User: Which surface of the target, a bacterial Pleckstrin homology domain-containing protein from Flavobacteriales, does this antibody Fv cover?

Target: MPTILKYIILKNKNTPILFPREPFSHFEIAKNLGGVKSAGFCIIHFTEGKLKIKCFGDSSTLKIKSNPKEDIEIIKNFIINKY

Starting design: VH: QVQLQESGPGLVKPSETLSLTCTVSGGSSSDRLLIDGWIRQPPGKGLEWIGSIYSSEVAFYNPSLKSRVTISVDTSKNQFSLKMNSMTAADTAVYYCARREGYSFLVLRPPPPDERDYWGQGTLVTVSS VL: QSALTQPPSVSGAPGQRVAISCTGSSAYIGADASVHWYQQLPRTAPKLLIYGNKKRASGVPDRFSGSQSGTSASLVITGLQPEDEADYFCQSESDVRNITVFGTGTKVTVL

Computed backbone of the complex, before any changes:
């Protein structure tokens, strides 16, 4: 399983989309989905007895940076609400 | 039974680069997330995290050291390494390598109830003329 | 560095209870905190005692317990024994900043 994923956060309802680094680019995934407010890479894992999420980097194809403070909470809430 | 062992020079001259290697024996399964790190302890003082590398791919560093530290991995030898430039007397310390094993969120099973945390025995590095 | 503050020392007689505090900002000890505790015996590597605020590592006696509330975490040793004389460090991580920090350390002395 890939440890590092790419993600985008859509402006529409702060919807997160997570996807494998290969063969997908941020641009290819985002191009038909409307505006993107942040993008980058994440690690989602269990360590230290807890679910942990790291967000970092940027999207060179979208020229957009990650916003870890906001993005971590958006992704975490999405995971919790789906499970 | 994972074991870690630091190796490298015990004496480094001021302004030179420290290179340390951690050799890991007893291997983990490929379904584990590996968090490999370096921690140092000046004699008689506390522990200072230097940096960690996740799954041999992305490293994060202590901001006070970031400009002069690199952590790298040689998966073919089961080794990860620390390179620290521009050593000074303040860098004299015992250097530990450590591994913490975690689990990717995408694994369908919950992680085992125990936490897997392994440390080397430490190696003293002295910075002296 | 000093993002996590511990008392420099605590002491107790054999059989007594001692507690070690670890305090920091909400970036390191907050609602999503995951605080670890390490024991370091003289001239040895640190050993994990408690992870995830309160879970005991394998082989750790149940007289060691951890807790977290607000921006503070605590390690408690009940039934203090001579072999518990060691240095104890808390550790936490800021996921937003991708920084790991150790506490300032506490020496436990058994009287």
């Amino acid at each position: 399983m890939p440890t590092i994923l790419k993600y985008i956060i859509l402006k529409n309802k702060n919807t997160p989309i997570l996807f494998p680094r290969e063969p997908f680019s941020h641009f290819e995934i985002a191009k038909n989905l409307g505006g993107v407010k942040s993008a980058g890479f994440c690690i989602i894992h269990f360590t230290e007895g807890k679910l942990k999420i790291k967000c970092f980097g940027d999207s060179s194809t979208l020229k957009i940076k990650s916003n870890p403070k906001e993005d971590i909470e958006i992704i975490k809430n999405f995971i919790i609400n789906k499970y | 039974q994972v074991q870690l062992q630091e190796s490298g020079p015990g004496l480094v001259k001021p302004s030179e680069t420290l290179s340390l290697t951690c050799t890991v024996s007893g291997g983990s399964s490929s379904d584990r997330l590996l968090i490999d790190g370096w921690i140092r302890q000046p004699p008689g003082k506390g522990l200072e995290w230097i940096g960690s590398i996740y799954s041999s791919e992305v490293a994060f560093y202590n901001p006070s050291l970031k400009s002069r530290v690199t952590i790298s991995v040689d998966t073919s030898k089961n080794q990860f390494s620390l390179k620290m430039n521009s050593m000074t007397a303040a860098d004299t310390a015992v250097y530990y390598c450590a591994r913490r094993e975690g689990y990717s969120f995408l694994v369908l099973r919950p992680p085992p109830p125990d936490e897997r945390d392994y440390w080397g025995q430490g190696t003293l590095v002295t910075v002296s003329s | 560095q000093s993002a996590l503050t511990q008392p420099p020392s605590v002491s107790g007689a054999p059989g007594q209870r001692v507690a070690i505090s670890c305090t920091g900002s909400s970036a390191y000890i907050g609602a999503d905190a995951s605080v670890h505790w390490y024991q370091q015996l003289p001239r040895t590597a640190p050993k994990l005692l408690i992870y995830g605020n309160k879970k005991r590592a394998s082989g750790v006696p149940d007289r060691f317990s951890g807790s977290q509330s607000g921006t503070s975490a605590s390690l408690v040793i009940t039934g203090l024994q001579p072999e518990d004389e060691a240095d104890y460090f808390c550790q936490s991580e800021s996921d937003v900043r991708n920084i790991t920090v150790f506490g300032t350390g506490t020496k436990v002395t058994v009287l």

Expert: It covers the strands between Ile43 and Phe56, the N-terminal loop and part of a helix. VH meets mostly hydrophobic residues, while VL faces Glu48 and several lysines. Numbering is sequential along each chain, not an antibody scheme. All structures and outcomes here are computed predictions, untested by experiment.

User: What happens in the first trial, VH G102E with VL N98I?

Expert: The pair is predicted to bind better and becomes the best design so far. VH Gly102 only grazes the target, whereas glutamate hydrogen-bonds to its His45 and Thr47. VL Ile98 trades asparagine's hydrogen bond to target Lys54 for packing against that lysine and Phe56. Either mutation could explain the gain.

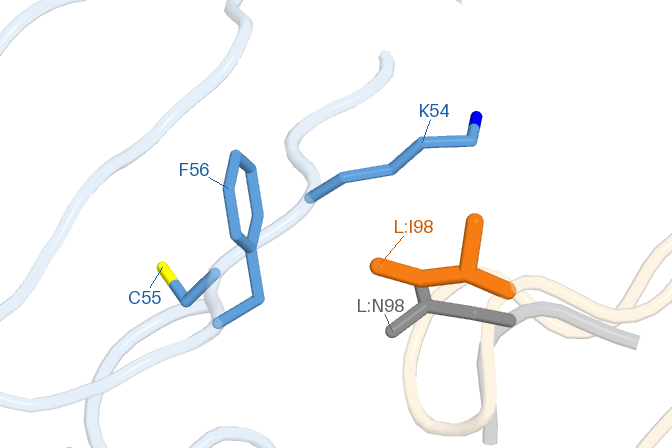
VL N98I beside target Lys54, Cys55 and Phe56, with the old side chain gray, the new one orange and the target blue. The close-ups each come from a single predicted structure, whose polar contacts are dashed; the description keeps to bonds found in a majority of the models.

User: And VH E102D with VH Y103W?

Expert: That ranks far worse and is dropped. No reliable binding arrangement emerges. Aspartate may be too short to reach target His45 and Thr47, or bulky tryptophan may disturb position 103's backbone hydrogen bond with target Phe46.

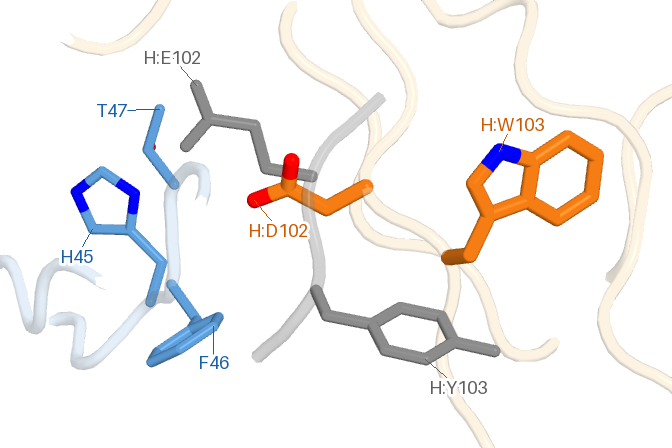
VH E102D and Y103W, laid onto the earlier design's pose, near target His45, Phe46 and Thr47.

User: How about VH L106F with VL K55S?

Expert: Computed binding holds about level, so neither is kept. Phenylalanine touches target Met1 and Leu5 just as leucine does. Serine stays against target Glu48 and adds a hydrogen bond, while VL Glu93 loses its salt bridge to target Lys52. These small changes may cancel.

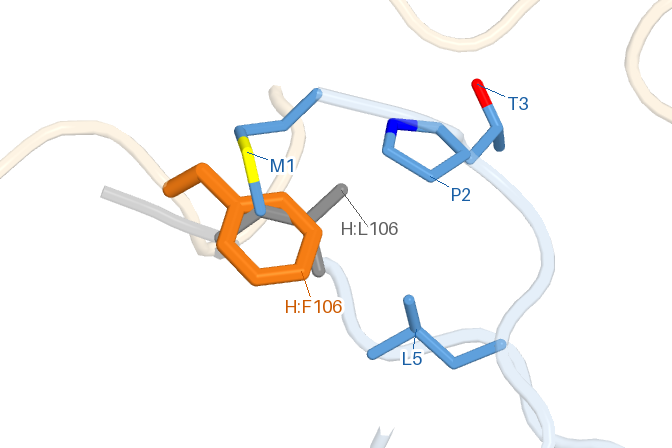
VH L106F near target Met1, Pro2, Thr3 and Leu5.

User: What do VH L33S and VH L108Y do?

Expert: Together they are predicted to be very harmful and are discarded. VH Leu33 rests against target Thr3, Ile43 and His45, but small, polar serine only brushes Thr3. VH Glu102 also loses its bond to target Thr47. Neither residue at 108 makes steady contact, so serine is the likelier cause.

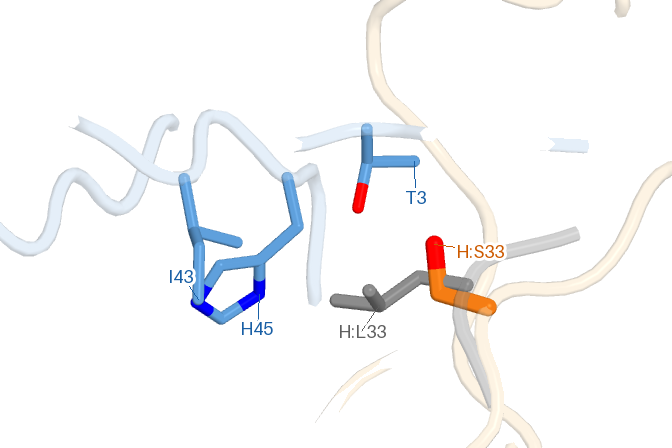
VH L33S with target Thr3, Ile43 and His45.

User: What about VH Y103R?

Expert: It is predicted to be harmless, with no gain, so tyrosine stays. Arginine preserves the backbone hydrogen bond to target Phe46 and also lies against that residue. A main-chain bond can survive a side-chain swap, provided the loop keeps its shape.

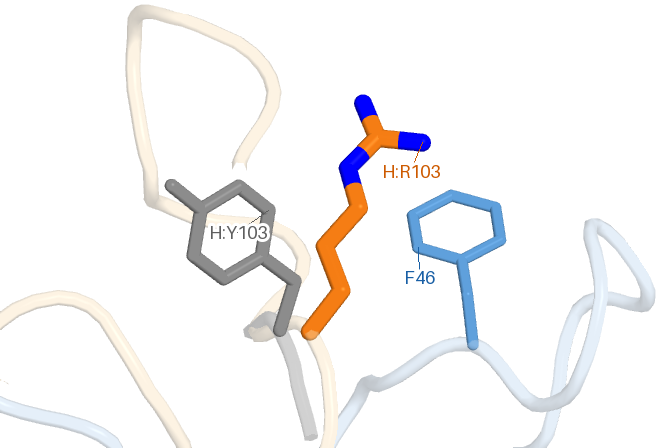
VH Y103R beside target Phe46.

User: And VH F105L with VL I98N?

Expert: Computed binding goes down sharply, and both are rejected. Leucine touches target Ile44 and Phe46, but lacks phenylalanine's reach to Ile79 and its backbone bond to Ile44. VL Asn98 regains the hydrogen bond to target Lys54 but leaves Phe56, and salt bridges from VL Glu93 and Asp95 to the target's lysines are lost. Poorer hydrophobic packing at either position could be responsible.

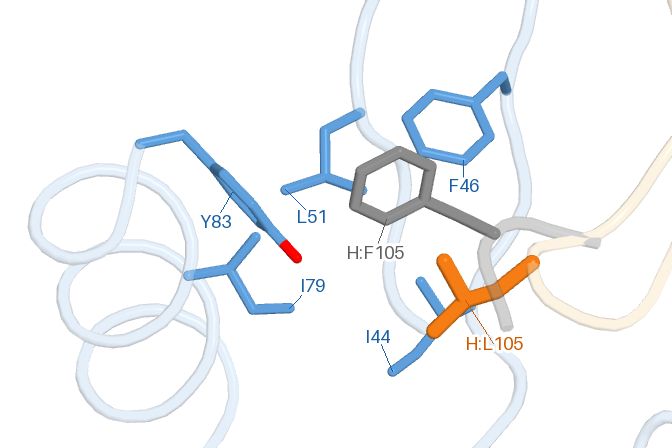
VH F105L among target Ile44, Phe46, Leu51, Ile79 and Tyr83.

User: How does VH E57Y fare?

Expert: It ranks about the same and is not adopted. Both side chains contact target Ile4. Glutamate forms a salt bridge with target Arg21, while tyrosine leans against that arginine, suggesting that packing can substitute for the charge pair.

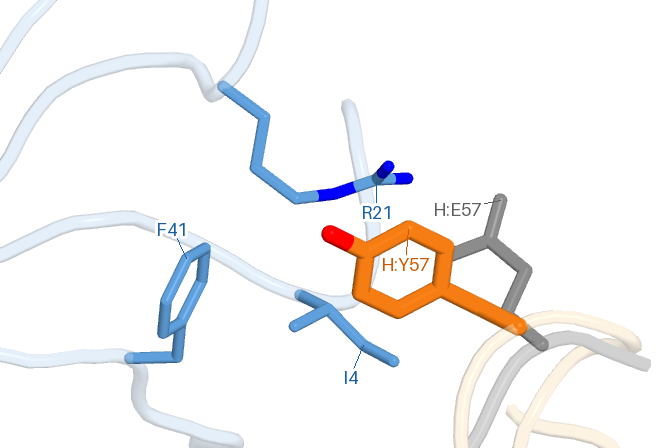
VH E57Y near target Ile4, Arg21 and Phe41.

User: What does VL S34T do?

Expert: It is predicted to be helpful and joins the best design so far. Serine hardly reaches target Thr47 and Lys52. Threonine nestles against Thr47, Lys50 and Lys52 and hydrogen-bonds to Lys52. Its extra methyl probably fills a gap while positioning the hydroxyl.

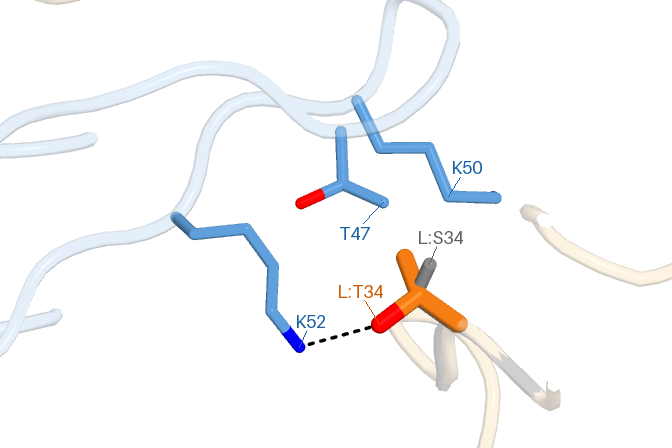
VL S34T with target Thr47, Lys50 and Lys52.

User: And VH L33V with VL A33G?

Expert: This pair is predicted to bind worse and is set aside. The shorter valine touches target Thr3 instead of Ile43 and His45. Glycine gains a backbone hydrogen bond to target Lys50, which alanine only skims, but neighboring VL Thr34 loses its hold on Lys50 and Lys52. Either loss might account for the decline.

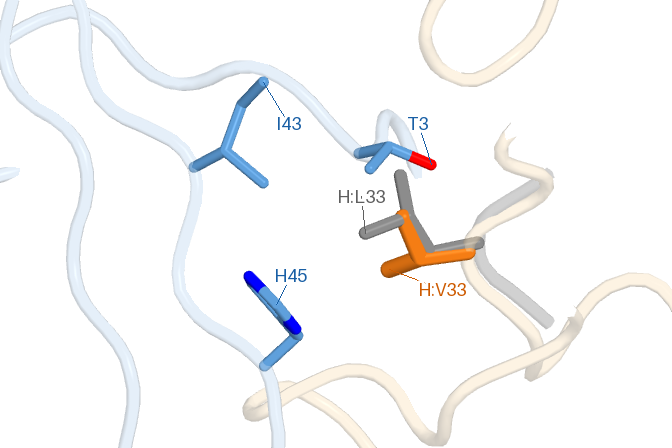
VH L33V near target Thr3, Ile43 and His45.

User: What comes of VH Y54Q, VH Y103V and VL D95L?

Expert: They rank far worse and are left behind. Placement on the target becomes uncertain, so any explanation is tentative. Glutamine removes a ring lying against target Ile43 and Lys54, branched valine might distort the backbone pairing with Phe46, and leucine cannot form aspartate's salt bridges to Lys52 and Lys54.

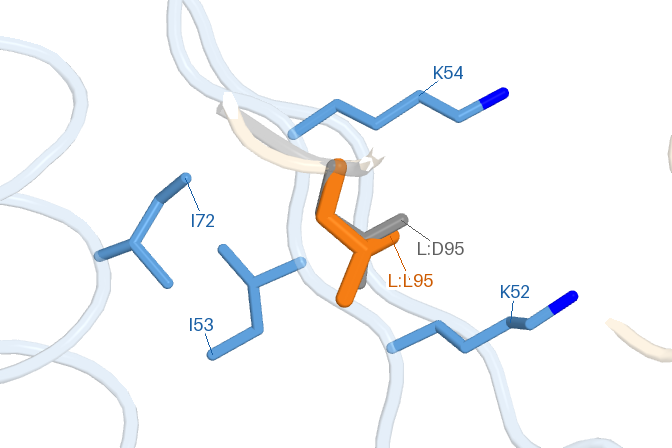
VL D95L with target Lys52, Ile53, Lys54 and Ile72.

User: How about VL Y51R?

Expert: Computed binding is essentially unchanged, so tyrosine remains. Arginine keeps this framework position's contact with target Glu48 and adds a salt bridge. Elsewhere, some contacts appear, but VH Leu33 leaves target Ile43 and VL Thr34 packs less against Lys52. Those losses, or the cost of stripping water from charges, may offset the bridge.

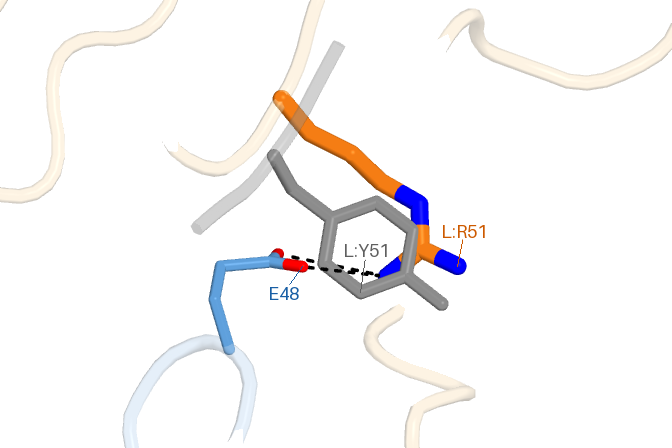
VL Y51R beside target Glu48.

User: And VH L33P?

Expert: It is predicted to bind far worse and is not kept. No dependable pose is found. Proline lacks leucine's reach toward target Ile43 and His45 and may kink CDR-H1. Together with the serine and valine variants, this single mutation suggests that the site needs a longer hydrophobic side chain.

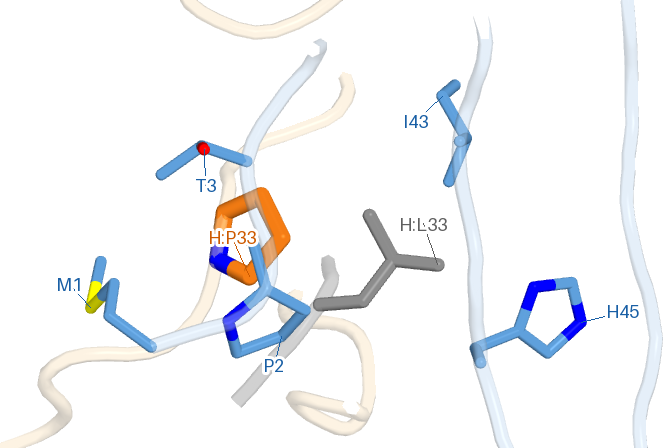
VH L33P near target Met1, Pro2, Thr3, Ile43 and His45.

User: What happens with VH Y54K, VH V58I and VL T34R?

Expert: Computed binding drops steeply, and none carries forward. The complex has no trustworthy arrangement. Lysine replaces the ring next to target Lys54, and arginine replaces threonine between target Lys50 and Lys52, so repulsion is plausible. Isoleucine could also crowd valine's spot against target Ile4 and Phe56.

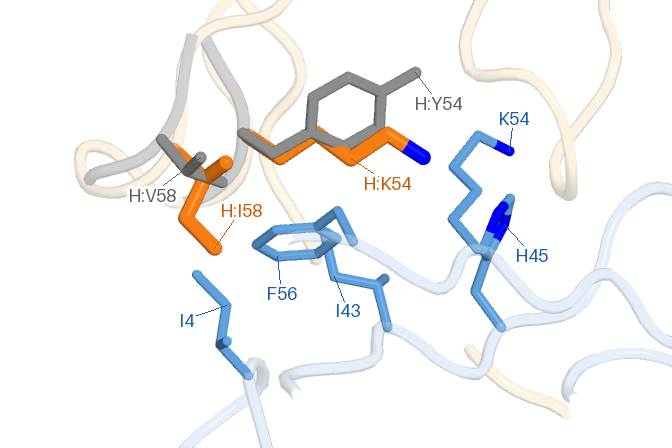
VH V58I and Y54K, laid onto the earlier design's pose, near target Ile4, Ile43, His45, Lys54 and Phe56.

User: And VH S55K with VL D32K?

Expert: These rank far worse and are dropped. Again, the binder cannot be placed with confidence. VH Ser55 hydrogen-bonds to target Thr3, where a long lysine may not fit. VL Asp32 sits near target Glu73 but pairs with Lys76, so reversing its charge could relieve one repulsion while creating another.

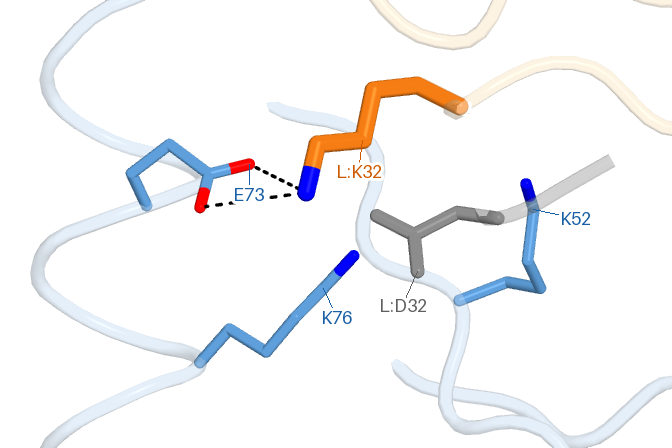
VL D32K with target Lys52, Glu73 and Lys76.

User: What about VH Y103R, VH S104N and VL Y51N?

Expert: Computed binding goes up, and all three enter the best design so far. Arginine again keeps the backbone bond to target Phe46 and lies against it. Where VH Ser104 makes only glancing contact, asparagine hydrogen-bonds to the backbone of target Pro2 and touches Thr3. VL Asn51 largely gives up tyrosine's contact with target Glu48, while VH Glu115 now meets Thr47 and bonds to the Glu48 backbone despite their like charges. Y103R alone is neutral in an earlier background, hinting that the gain involves one or both asparagines.

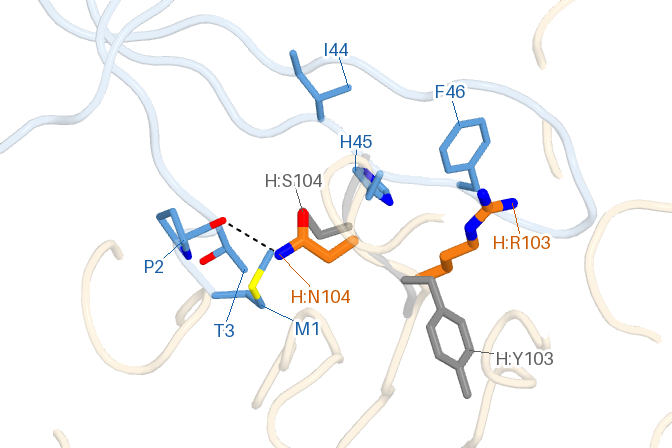
VH S104N and Y103R near target Met1, Pro2, Thr3, Ile44, His45 and Phe46.

User: Which design is best overall?

Expert: That one, carrying VH G102E, Y103R and S104N with VL S34T, Y51N and N98I. It is predicted to bind far better than the starting design, with a confidently modelled interface.

Final design: VH: QVQLQESGPGLVKPSETLSLTCTVSGGSSSDRLLIDGWIRQPPGKGLEWIGSIYSSEVAFYNPSLKSRVTISVDTSKNQFSLKMNSMTAADTAVYYCARREERNFLVLRPPPPDERDYWGQGTLVTVSS VL: QSALTQPPSVSGAPGQRVAISCTGSSAYIGADATVHWYQQLPRTAPKLLINGNKKRASGVPDRFSGSQSGTSASLVITGLQPEDEADYFCQSESDVRIITVFGTGTKVTVL

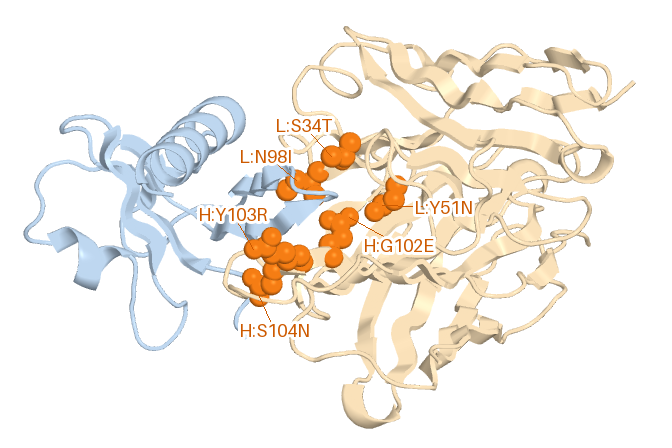
The whole final complex, with the target pale blue, the binder pale orange and side chains that differ from the start as orange spheres.

User: So what does this target want from a binder?

Expert: The predictions favor a CDR-H3 whose backbone pairs with target Ile44 and Phe46, with VH Phe105 reaching Ile79 and polar residues, VH Glu102 and Asn104, bonding to His45, Thr47 and Pro2. They favor hydrophobic cover for target Ile43 and Phe56, supplied by VH Leu33, Tyr54 and Val58 and by VL Ile98. The target's lysines appear to suit acidic partners at VL 32, 93 and 95, plus a compact threonine at VL 34. VH 57 and VL 51 tolerate quite different side chains.

The clearest mutation to avoid is proline at VH 33. Evidence from combined mutations also argues against shrinking VH 33, 102 or 105, removing the ring at VH 54, and placing positive charge beside the target's lysines.